# Fitting a nanobody to an AraC-family regulator

The surface this nanobody covers is built from short helices and their connecting loops, with a leucine-rich patch flanked by charged side chains. It belongs to AraC family regulatory helix-turn-helix protein 38 from an unclassified Pseudomonas, and the sequence may be just one domain. Every structure and outcome here is computed, and none comes from an assay.

Target: MKLLFDELDLAPLHAMQLPEPNHPRLVQACRLLIESPHLELLKCALLLAVNPKTLRRWFIDDTGMTFGKWRRQAGLQLALEYLARGDSVLDVALATGYANHSAFSAMFCTRLCVSPLEFVMARRR

Starting nanobody: QVQLQESGGGLVQAGGSLRLSCAVSGISISRAIMYWYRQAPGKQRELVAIIASDGLTGYADSAKGRFTISRDNTKNTVYLQMDNLKPEDTAVYYCNALRPFPEYWGQGTQVTVSS

Computed backbone of the complex, before any changes:
Amino acid sequence: MKLLFDELDLAPLHAMQLPEPNHPRLVQACRLLIESPHLELLKCALLLAVNPKTLRRWFIDDTGMTFGKWRRQAGLQLALEYLARGDSVLDVALATGYANHSAFSAMFCTRLCVSPLEFVMARRR
Amino acid sequence: QVQLQESGGGLVQAGGSLRLSCAVSGISISRAIMYWYRQAPGKQRELVAIIASDGLTGYADSAKGRFTISRDNTKNTVYLQMDNLKPEDTAVYYCNALRPFPEYWGQGTQVTVSS
């Protein structure tokens, strides 16, 4: 557990790096997800004119990660970037698809084992 | 104070055409994914068409080949051109802007297709 208690332990942040796709359709999908981290698989498949089962399979085959996991990781990385640039926790929550500060903070703490405020304050030391 | 205002609905004969508009205020649509949904009486709201910020479009099977979604970012407006209308297209049509949160909906515009 010492990796989770160290100040901004880099190992968890590196483990969150997103695999980059090579397939052109997956590149499009990943761009859509970075723009809209709430985009559901079916809507993404519709935009790309592919069968949802095919898109799901392509994500795993090309990136090693499910569509849902990739989307959640992208959303978290965007949240970290927005927090680091000084956006308020509420603004980051809304921008990354949480109804309020509390819902976002619960997710953030679950994934990173620190609160958003603790994350921001540790970086300013 | 985000508002989406649908217009262009009405009564039309089967085989006819209508163009719906969704004027958006309070946010720019230039980086938003925009949607048209419809809801017939007694049925669940269903997706009709989707357009991404870069112009990529997608359609439900019921709309393919007959409906065309488009956007005009300078007017902050999304359109749905509906051709070869059928009685089963009768519904209230809603515009929606997907943002991370909150999700915004218009009030809807009624489309009625008579045989």
């Amino acid at each position: 557990m010492k990796l989770l208690f160290d100040e901004l332990d880099l190992a968890p942040l590196h483990a969150m790096q997103l695999p980059e796709p090579n397939h052109p359709r997956l590149v499009q999908a990943c761009r859509l997800l970075i723009e809209s981290p709430h985009l559901e698989l079916l809507k993404c498949a519709l935009l790309l004119a592919v069968n949802p089962k095919t898109l799901r399979r392509w994500f795993i085959d090309d990136t090693g990660m499910t569509f849902g996991k990739w989307r959640r990781q992208a959303g978290l990385q965007l949240a970290l970037e927005y927090l680091a640039r000084g956006d308020s926790v509420l603004d980051v929550a809304l921008a990354t698809g949480y109804a309020n500060h509390s819902a976002f903070s619960a997710m953030f703490c679950t994934r990173l084992c620190v609160s958003p405020l603790e994350f921001v304050m540790a970086r300013r030391r | 104070q985000v508002q989406l205002q649908e217009s262009g609905g009405g009564l039309v004969q089967a085989g006819g055409s209508l163009r719906l508009s969704c004027a958006v205020s309070g946010i720019s649509i230039s980086r938003a994914i925009m949607y048209w949904y419809r809801q017939a009486p007694g049925k669940q709201r269903e997706l009709v068409a989707i357009i991404a910020s870069d112009g990529l479009t997608g359609y439900a099977d019921s709309a393919k080949g007959r409906f065309t979604i488009s956007r005009d970012n300078t007017k902050n407006t999304v359109y749905l051109q509906m051709d070869n209308l059928k009685p089963e297209d009768t519904a209230v049509y809603y515009c929606n802007a997907l943002r991370p949160f909150p999700e915004y909906w218009g009030q809807g515009t009624q489309v009625t297709v008579s045989s």

Numbering runs sequentially along each chain, without an antibody scheme. At the outset, the nanobody's CDR1 and CDR2 loops lie against target Glu35, Leu39, Lys43, Leu46 and Leu47, while CDR3 reaches target His38 and residues 94 to 99.

Each candidate changes the nanobody and is compared with the parent sequence, the best design so far. Only improvements are carried forward.

## The loops around the leucine patch

Q: Is the Ala52 to Arg candidate predicted to bind more tightly than the parent sequence?

A: No, far less tightly. Ala52 in CDR2 rests against target Leu47. A long, charged side chain may be hard to fit there in this parent, but no reliable pose emerges to show why.

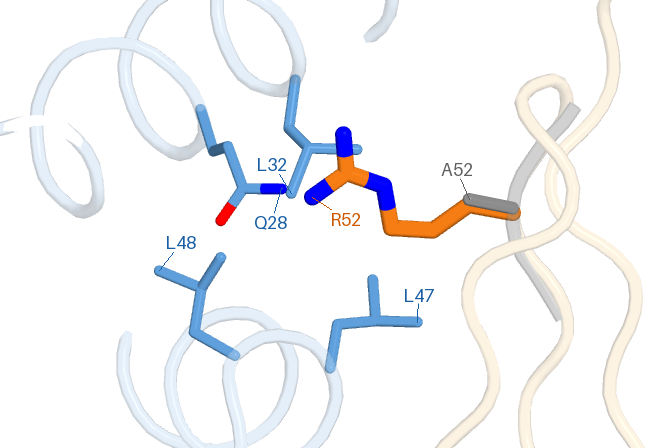
Ala52 to Arg, overlaid on the parent's pose near target Leu32, Leu47 and Leu48, with the old side chain gray, the new one orange and target residues blue. Here and below, any dashes link polar atoms that lie close in one sampled model; the discussion ignores those that don't recur across predictions.

Q: Is modelled complex formation favoured or disfavoured by Ile33 to Phe with Gly58 to Ser?

A: Strongly disfavoured. Ile33 in CDR1 touches target Leu39, and Gly58 in CDR2 grazes target Leu46 and Leu47. The candidate has no convincing placement, and either change could be responsible.

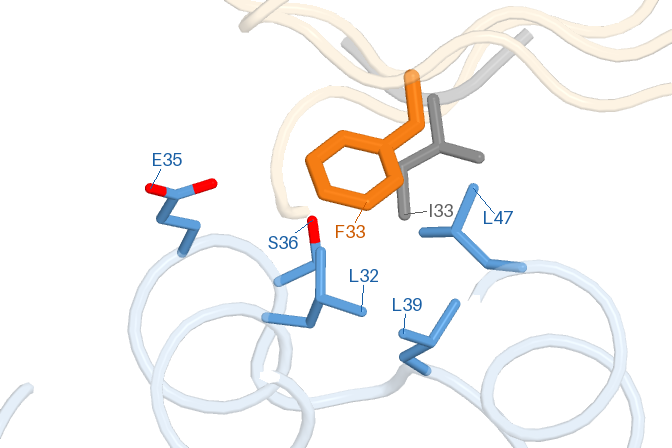
Ile33 to Phe beside target Leu32, Glu35, Ser36, Leu39 and Leu47.

Q: If the budget covers only predicted gains in binding, does Ile33 to Phe with Phe101 to Leu qualify?

A: It qualifies; predicted binding goes up, and this becomes the parent sequence. Phe33 reaches beyond target Leu39 to Leu32, Glu35, Ser36 and Leu47, a broad ring plausibly suiting the greasy patch. In CDR3, Leu101 keeps a backbone hydrogen bond to target Leu94 but covers less surface. The two changes share the credit, though Ser58 now looks the likelier problem in the previous candidate.

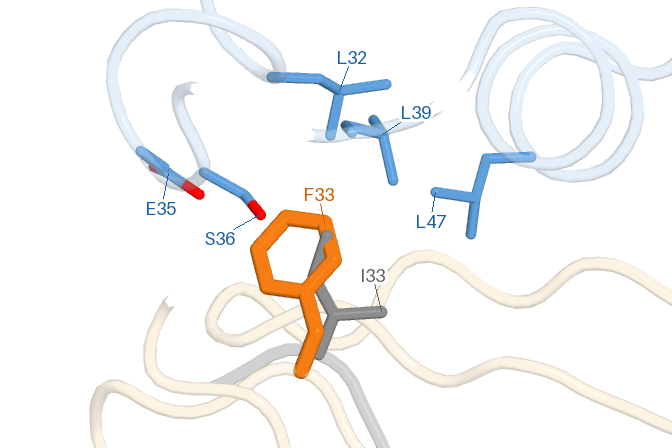
Ile33 to Phe among target Leu32, Glu35, Ser36, Leu39 and Leu47.

Q: Does Ile50 to Phe with Thr57 to Ile tighten predicted binding?

A: No, it is far weaker. In CDR2, Ile50 nestles against target Lys43, Leu46 and Leu47, while Thr57 skims those two leucines. Extra bulk may crowd this helix, but the pose is too uncertain to tell.

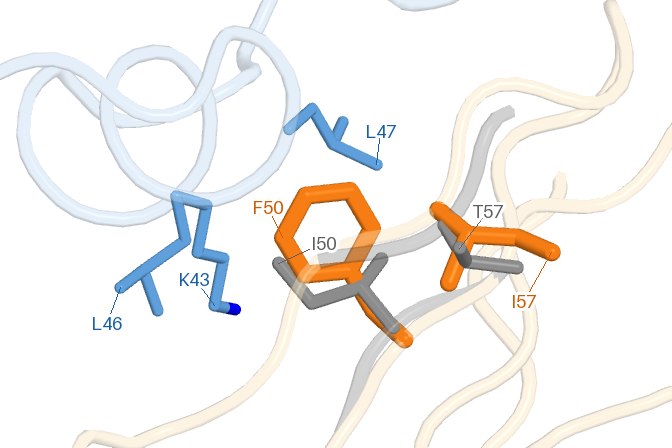
Ile50 to Phe and Thr57 to Ile, overlaid on the parent's pose by target Lys43, Leu46 and Leu47.

## The edge of CDR3 and the Glu35 and Lys43 contacts

Q: Does Pro102 to Tyr favour or disfavour the predicted complex?

A: It disfavours it. Pro102 in CDR3 has no lasting contact, whereas Tyr102 leans on target Asp91 and hydrogen bonds to it. Binder Leu101 gains target Tyr82 and Ala95, and binder Pro100 loses that alanine. These contacts do not readily explain the decline.

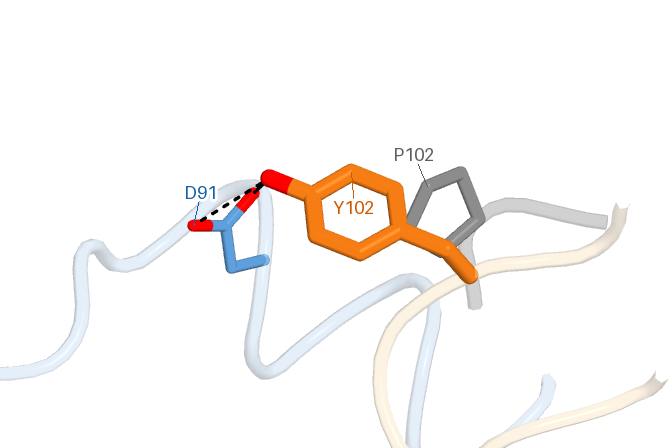
Pro102 to Tyr near target Asp91, with the old binder laid onto the new pose.

Q: Does Ser53 to Asn with Gly58 to Met earn a place in a budget reserved for better binding?

A: It doesn't; predicted binding falls steeply. Ser53 in CDR2 hydrogen bonds to target Glu35, and the candidate has no dependable pose. Both replacements of Gly58 have fared badly, hinting at little room beside the target's leucines, although neither came alone.

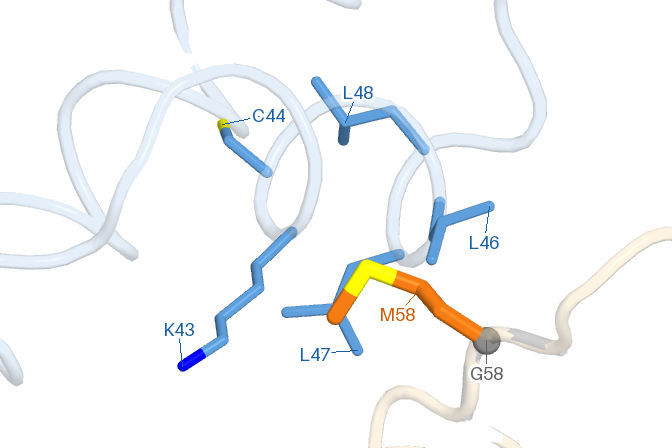
Gly58 to Met, overlaid on the parent's pose near target Lys43, Leu46 and Leu47.

Q: With Tyr35 to Phe and Ser53 to Val, is the nanobody expected to bind more tightly?

A: No, much less tightly. Binder Tyr35 in CDR1 lies against target Lys43, and valine cannot supply Ser53's hydrogen bond to target Glu35. Removing both hydroxyls near charged residues may be costly, but no trustworthy pose is available to check.

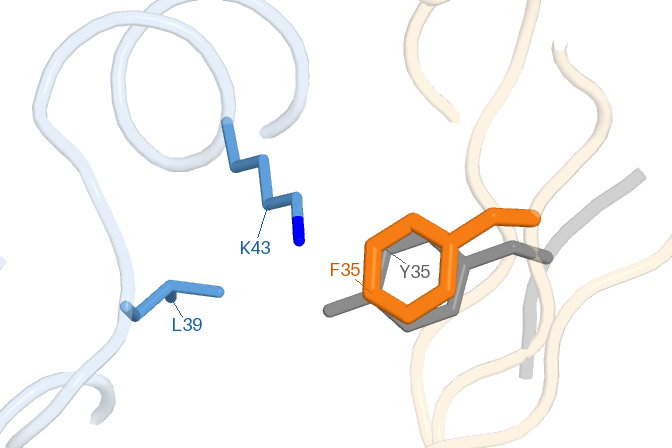
Tyr35 to Phe beside target Leu39 and Lys43.

## The CDR3 tip and its neighbours

Q: Is the computed complex favoured or disfavoured by Pro100 to Gly with Pro102 to Tyr?

A: Favoured, and both enter the parent sequence. The pose shifts. Pro100 sits against target Pro37 and Ala95, while Gly100 makes a backbone hydrogen bond to target Ser36. Tyr102 now meets target Tyr82, Asp91 and Ala95 and hydrogen bonds to Asp87. Binder Leu101 gains target His38 and Leu78, and binder Arg31 forms a salt bridge with target Glu35, though CDR2 gives up some leucine contacts.

Since Tyr102 alone was a setback, Gly100 makes the difference, probably by freeing the loop to settle differently.

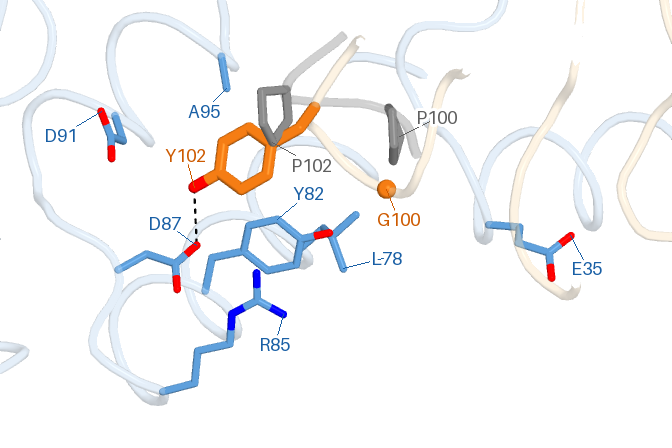
Pro100 to Gly and Pro102 to Tyr near target Glu35, Tyr82, Asp87, Asp91 and Ala95, with the old binder laid onto the new pose.

Q: Funding only stronger binders, would I pick Asp54 to Thr with Leu101 to Phe?

A: No; predicted binding drops sharply. In CDR2, Thr54 loses the aspartate's salt bridge to target Arg31 and only brushes target Leu32. Leu101 occupies a pocket lined by target Pro37, Gly75, Leu78, Ala79, Tyr82 and Thr96. Phe101 fills it too, but without the backbone hydrogen bonds to target His38 and Tyr82. Either loss could matter.

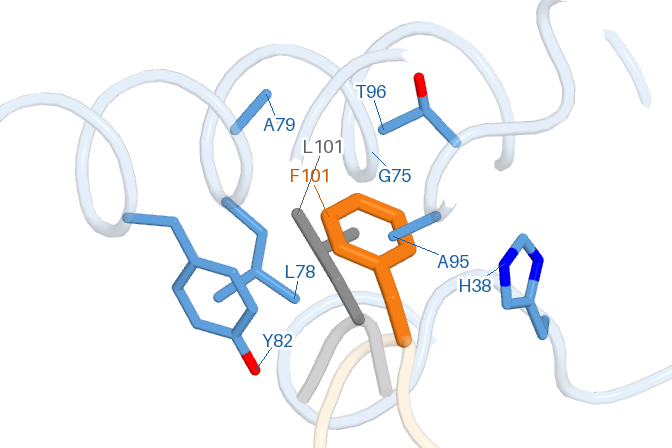
Leu101 to Phe among target His38, Gly75, Leu78, Ala79, Tyr82 and Thr96.

Q: Does the Thr57 to Val, Leu101 to Tyr candidate hold the target more tightly in the model?

A: No, far less tightly. Position 57 stays marginal. Tyr101 hydrogen bonds to the backbone of target Gly75 but loses target Ala79, Tyr82 and both earlier backbone bonds. Binder Arg31 loses its salt bridge, and binder Arg99 approaches the like-charged target Arg85. The ring may seat the loop poorly, though it is not tested alone.

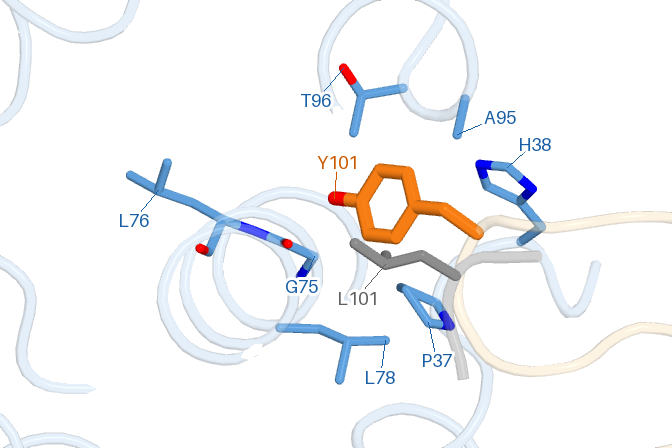
Leu101 to Tyr among target Pro37, His38, Gly75, Leu78, Ala95 and Thr96.

Q: Is predicted complex formation helped or hindered by Gly100 to Asn?

A: Greatly hindered. Gly100 bonds to target Ser36 through its backbone, and with asparagine no credible pose is found. The turn may need glycine's flexibility or its lack of a side chain.

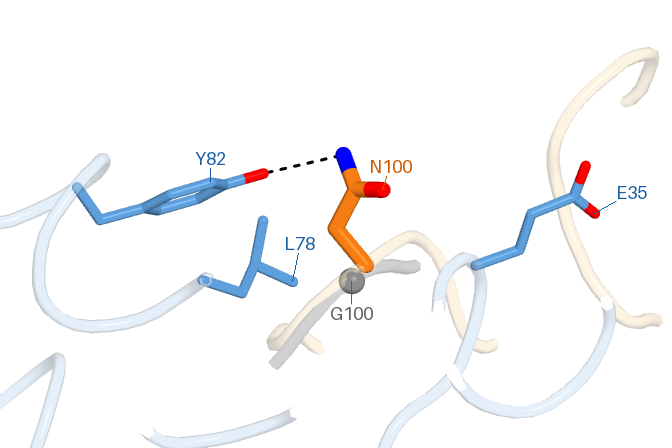
Gly100 to Asn near target Glu35, Leu78 and Tyr82.

Q: Does Tyr102 to Ala make the cut if only gains in binding count?

A: It doesn't; computed binding goes down a long way. Alanine keeps no stable contact, giving up target Tyr82, Asp91, Ala95 and the hydrogen bond to Asp87. Tyrosine's ring and hydroxyl apparently suit this partly polar rim.

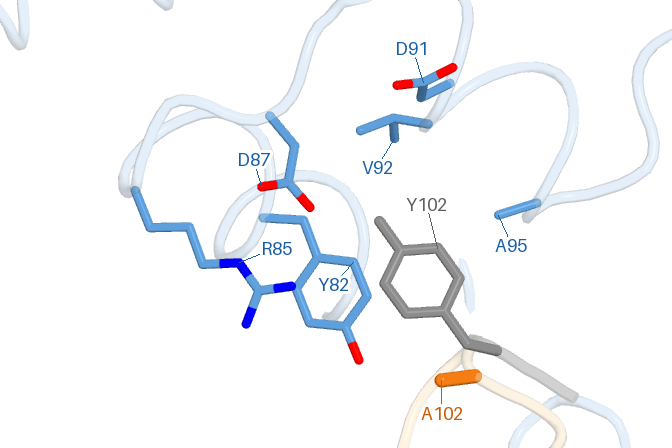
Tyr102 to Ala facing target Tyr82, Asp87, Asp91 and Ala95.

## Around target Glu35, Ser36 and His38

Q: Is Ser53 to Thr predicted to bind more tightly than the parent sequence?

A: No, about as tightly. Threonine only grazes target Glu35, losing serine's hydrogen bond, so that bond seems dispensable here. Ser53 stays.

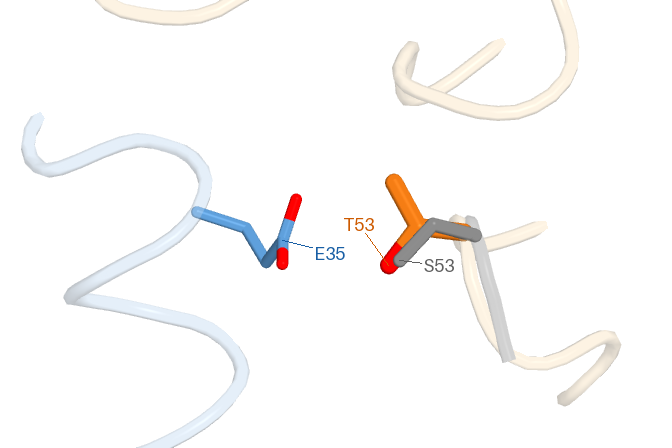
Ser53 to Thr beside target Glu35.

Q: Does the model favour or disfavour the complex with Leu98 to Thr?

A: It favours it, and Thr98 joins the parent sequence. This CDR3 position trades a contact with target His38 for a hydrogen bond to target Ser36, while binder Leu56 regains target Leu32. A small polar side chain probably matches this loop better than a greasy one.

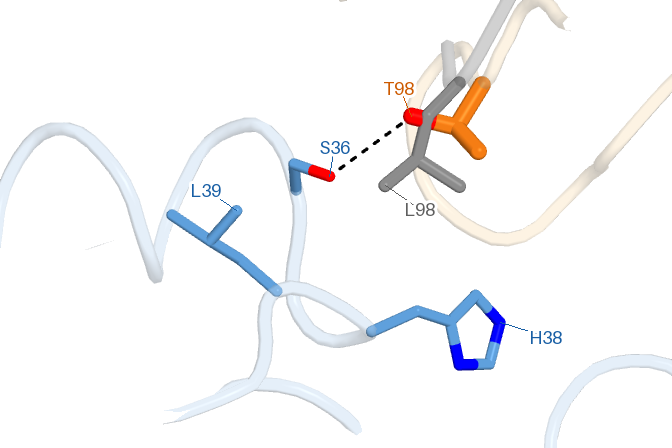
Leu98 to Thr near target Ser36, His38 and Leu39.

Q: On a budget for improvements only, does Arg31 to Lys with Leu101 to Phe qualify?

A: It doesn't; expected binding goes down. In CDR1, Lys31 loses the arginine's faint contact with target Glu35. Phe101 touches more of the pocket, yet again lacks the backbone bonds to target His38 and Tyr82, which may matter more than added surface.

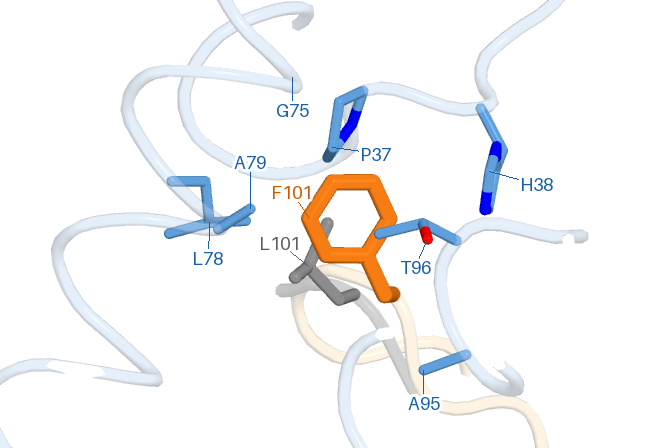
Leu101 to Phe among target Pro37, His38, Leu78, Ala79, Ala95 and Thr96.

Q: Does restoring two starting residues, Phe33 to Ile and Gly100 to Pro, tighten predicted binding?

A: No, it weakens greatly. Ile33 retains target Ser36 but loses Leu32, Leu39 and Leu47. Gly100 by now shares a backbone hydrogen bond with target Glu35. Proline, which has no amide hydrogen, merely presses against Glu35 and Leu78. Both losses plausibly contribute.

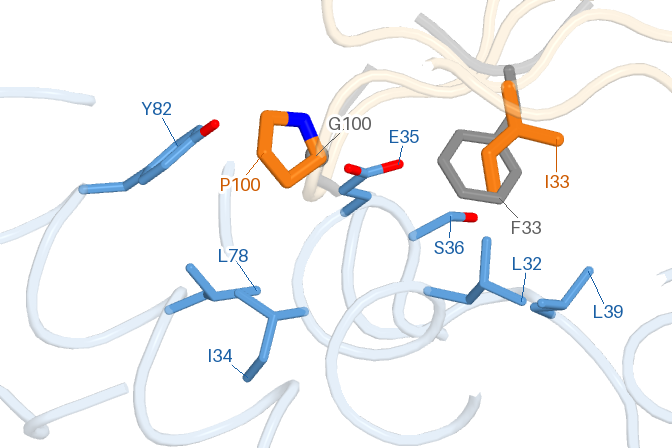
Gly100 to Pro and Phe33 to Ile near target Leu32, Glu35, Ser36, Leu39 and Leu78.

Q: Is modelled complex formation favoured or disfavoured by Ala52 to Arg with Gly55 to Asp?

A: Neither; it is essentially unaffected, and the parent sequence stands. Arg52 swaps target Leu47 for a salt bridge to target Glu35, perhaps offsetting the loss of binder Ser53's bond there. Position 55 in CDR2 makes no lasting contact either way. Arginine is tolerated this time, which could reflect the shifted pose or Asp55.

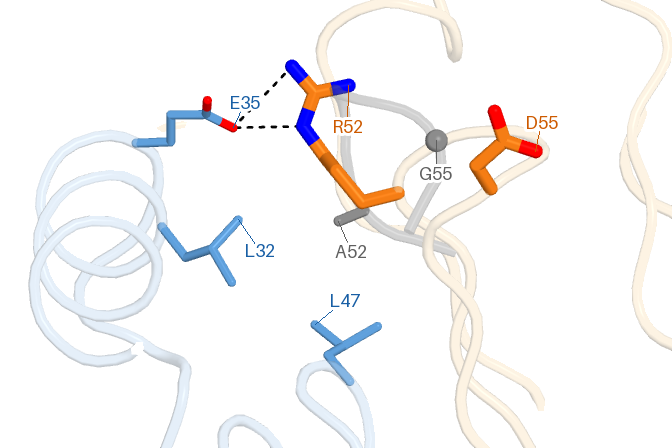
Ala52 to Arg and Gly55 to Asp near target Leu32, Glu35 and Leu47.

Q: Would Arg31 to Lys with Thr98 to Leu merit money set aside for tighter binders?

A: No; predicted binding goes down. Lys31 again loses touch with target Glu35, and Leu98 exchanges the hydrogen bond to target Ser36 for contact with His38. Binder Gly100 also loses its backbone bond. This fits the earlier benefit of Thr98, though lysine may contribute.

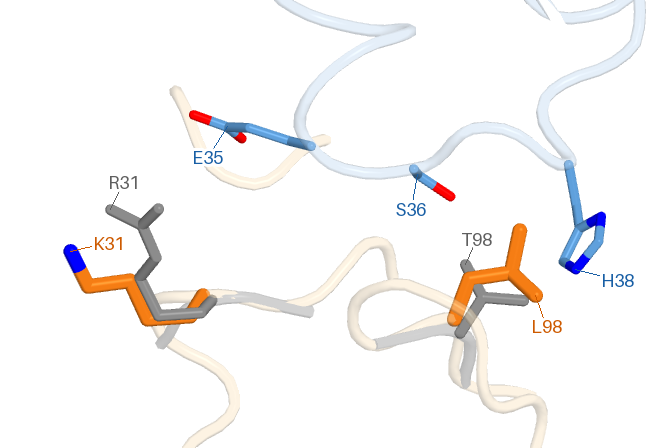
Thr98 to Leu and Arg31 to Lys near target Glu35, Ser36 and His38.

## The whole interface

The best design carries Ile33 to Phe, Leu98 to Thr, Pro100 to Gly, Phe101 to Leu and Pro102 to Tyr. It is predicted to bind far better than the starting nanobody, with a confidently modelled interface.

Final nanobody: QVQLQESGGGLVQAGGSLRLSCAVSGISISRAFMYWYRQAPGKQRELVAIIASDGLTGYADSAKGRFTISRDNTKNTVYLQMDNLKPEDTAVYYCNATRGLYEYWGQGTQVTVSS

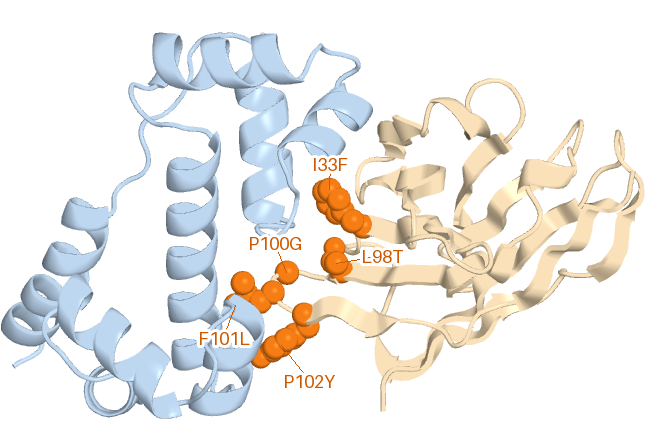
The final complex, with the target pale blue, the binder pale orange and side chains that differ from the start as orange spheres.

The predictions favour a binder that covers two hydrophobic areas and hydrogen bonds to the loop between them. On the patch formed by target Leu32, Leu39 and Leu47, they favour an aromatic Phe33, with binder Tyr35 and Ile50 alongside against target Lys43. In the pocket by target Leu78, Ala79 and Tyr82, they favour Leu101 with its backbone bonds intact.

Between these, a small polar Thr98 pairs with target Ser36, and a flexible Gly100 meets the backbone of target Glu35. Tyr102 supplies a ring for target Tyr82 and a hydroxyl for Asp87, but pays off only alongside Gly100.

The clearest things to avoid are replacing Gly100, trimming Tyr102 and returning to leucine at 98. Aromatics at 101, larger residues at 50 or 58, and loss of Asp54's charge also look unfavourable, though that evidence comes only from paired changes.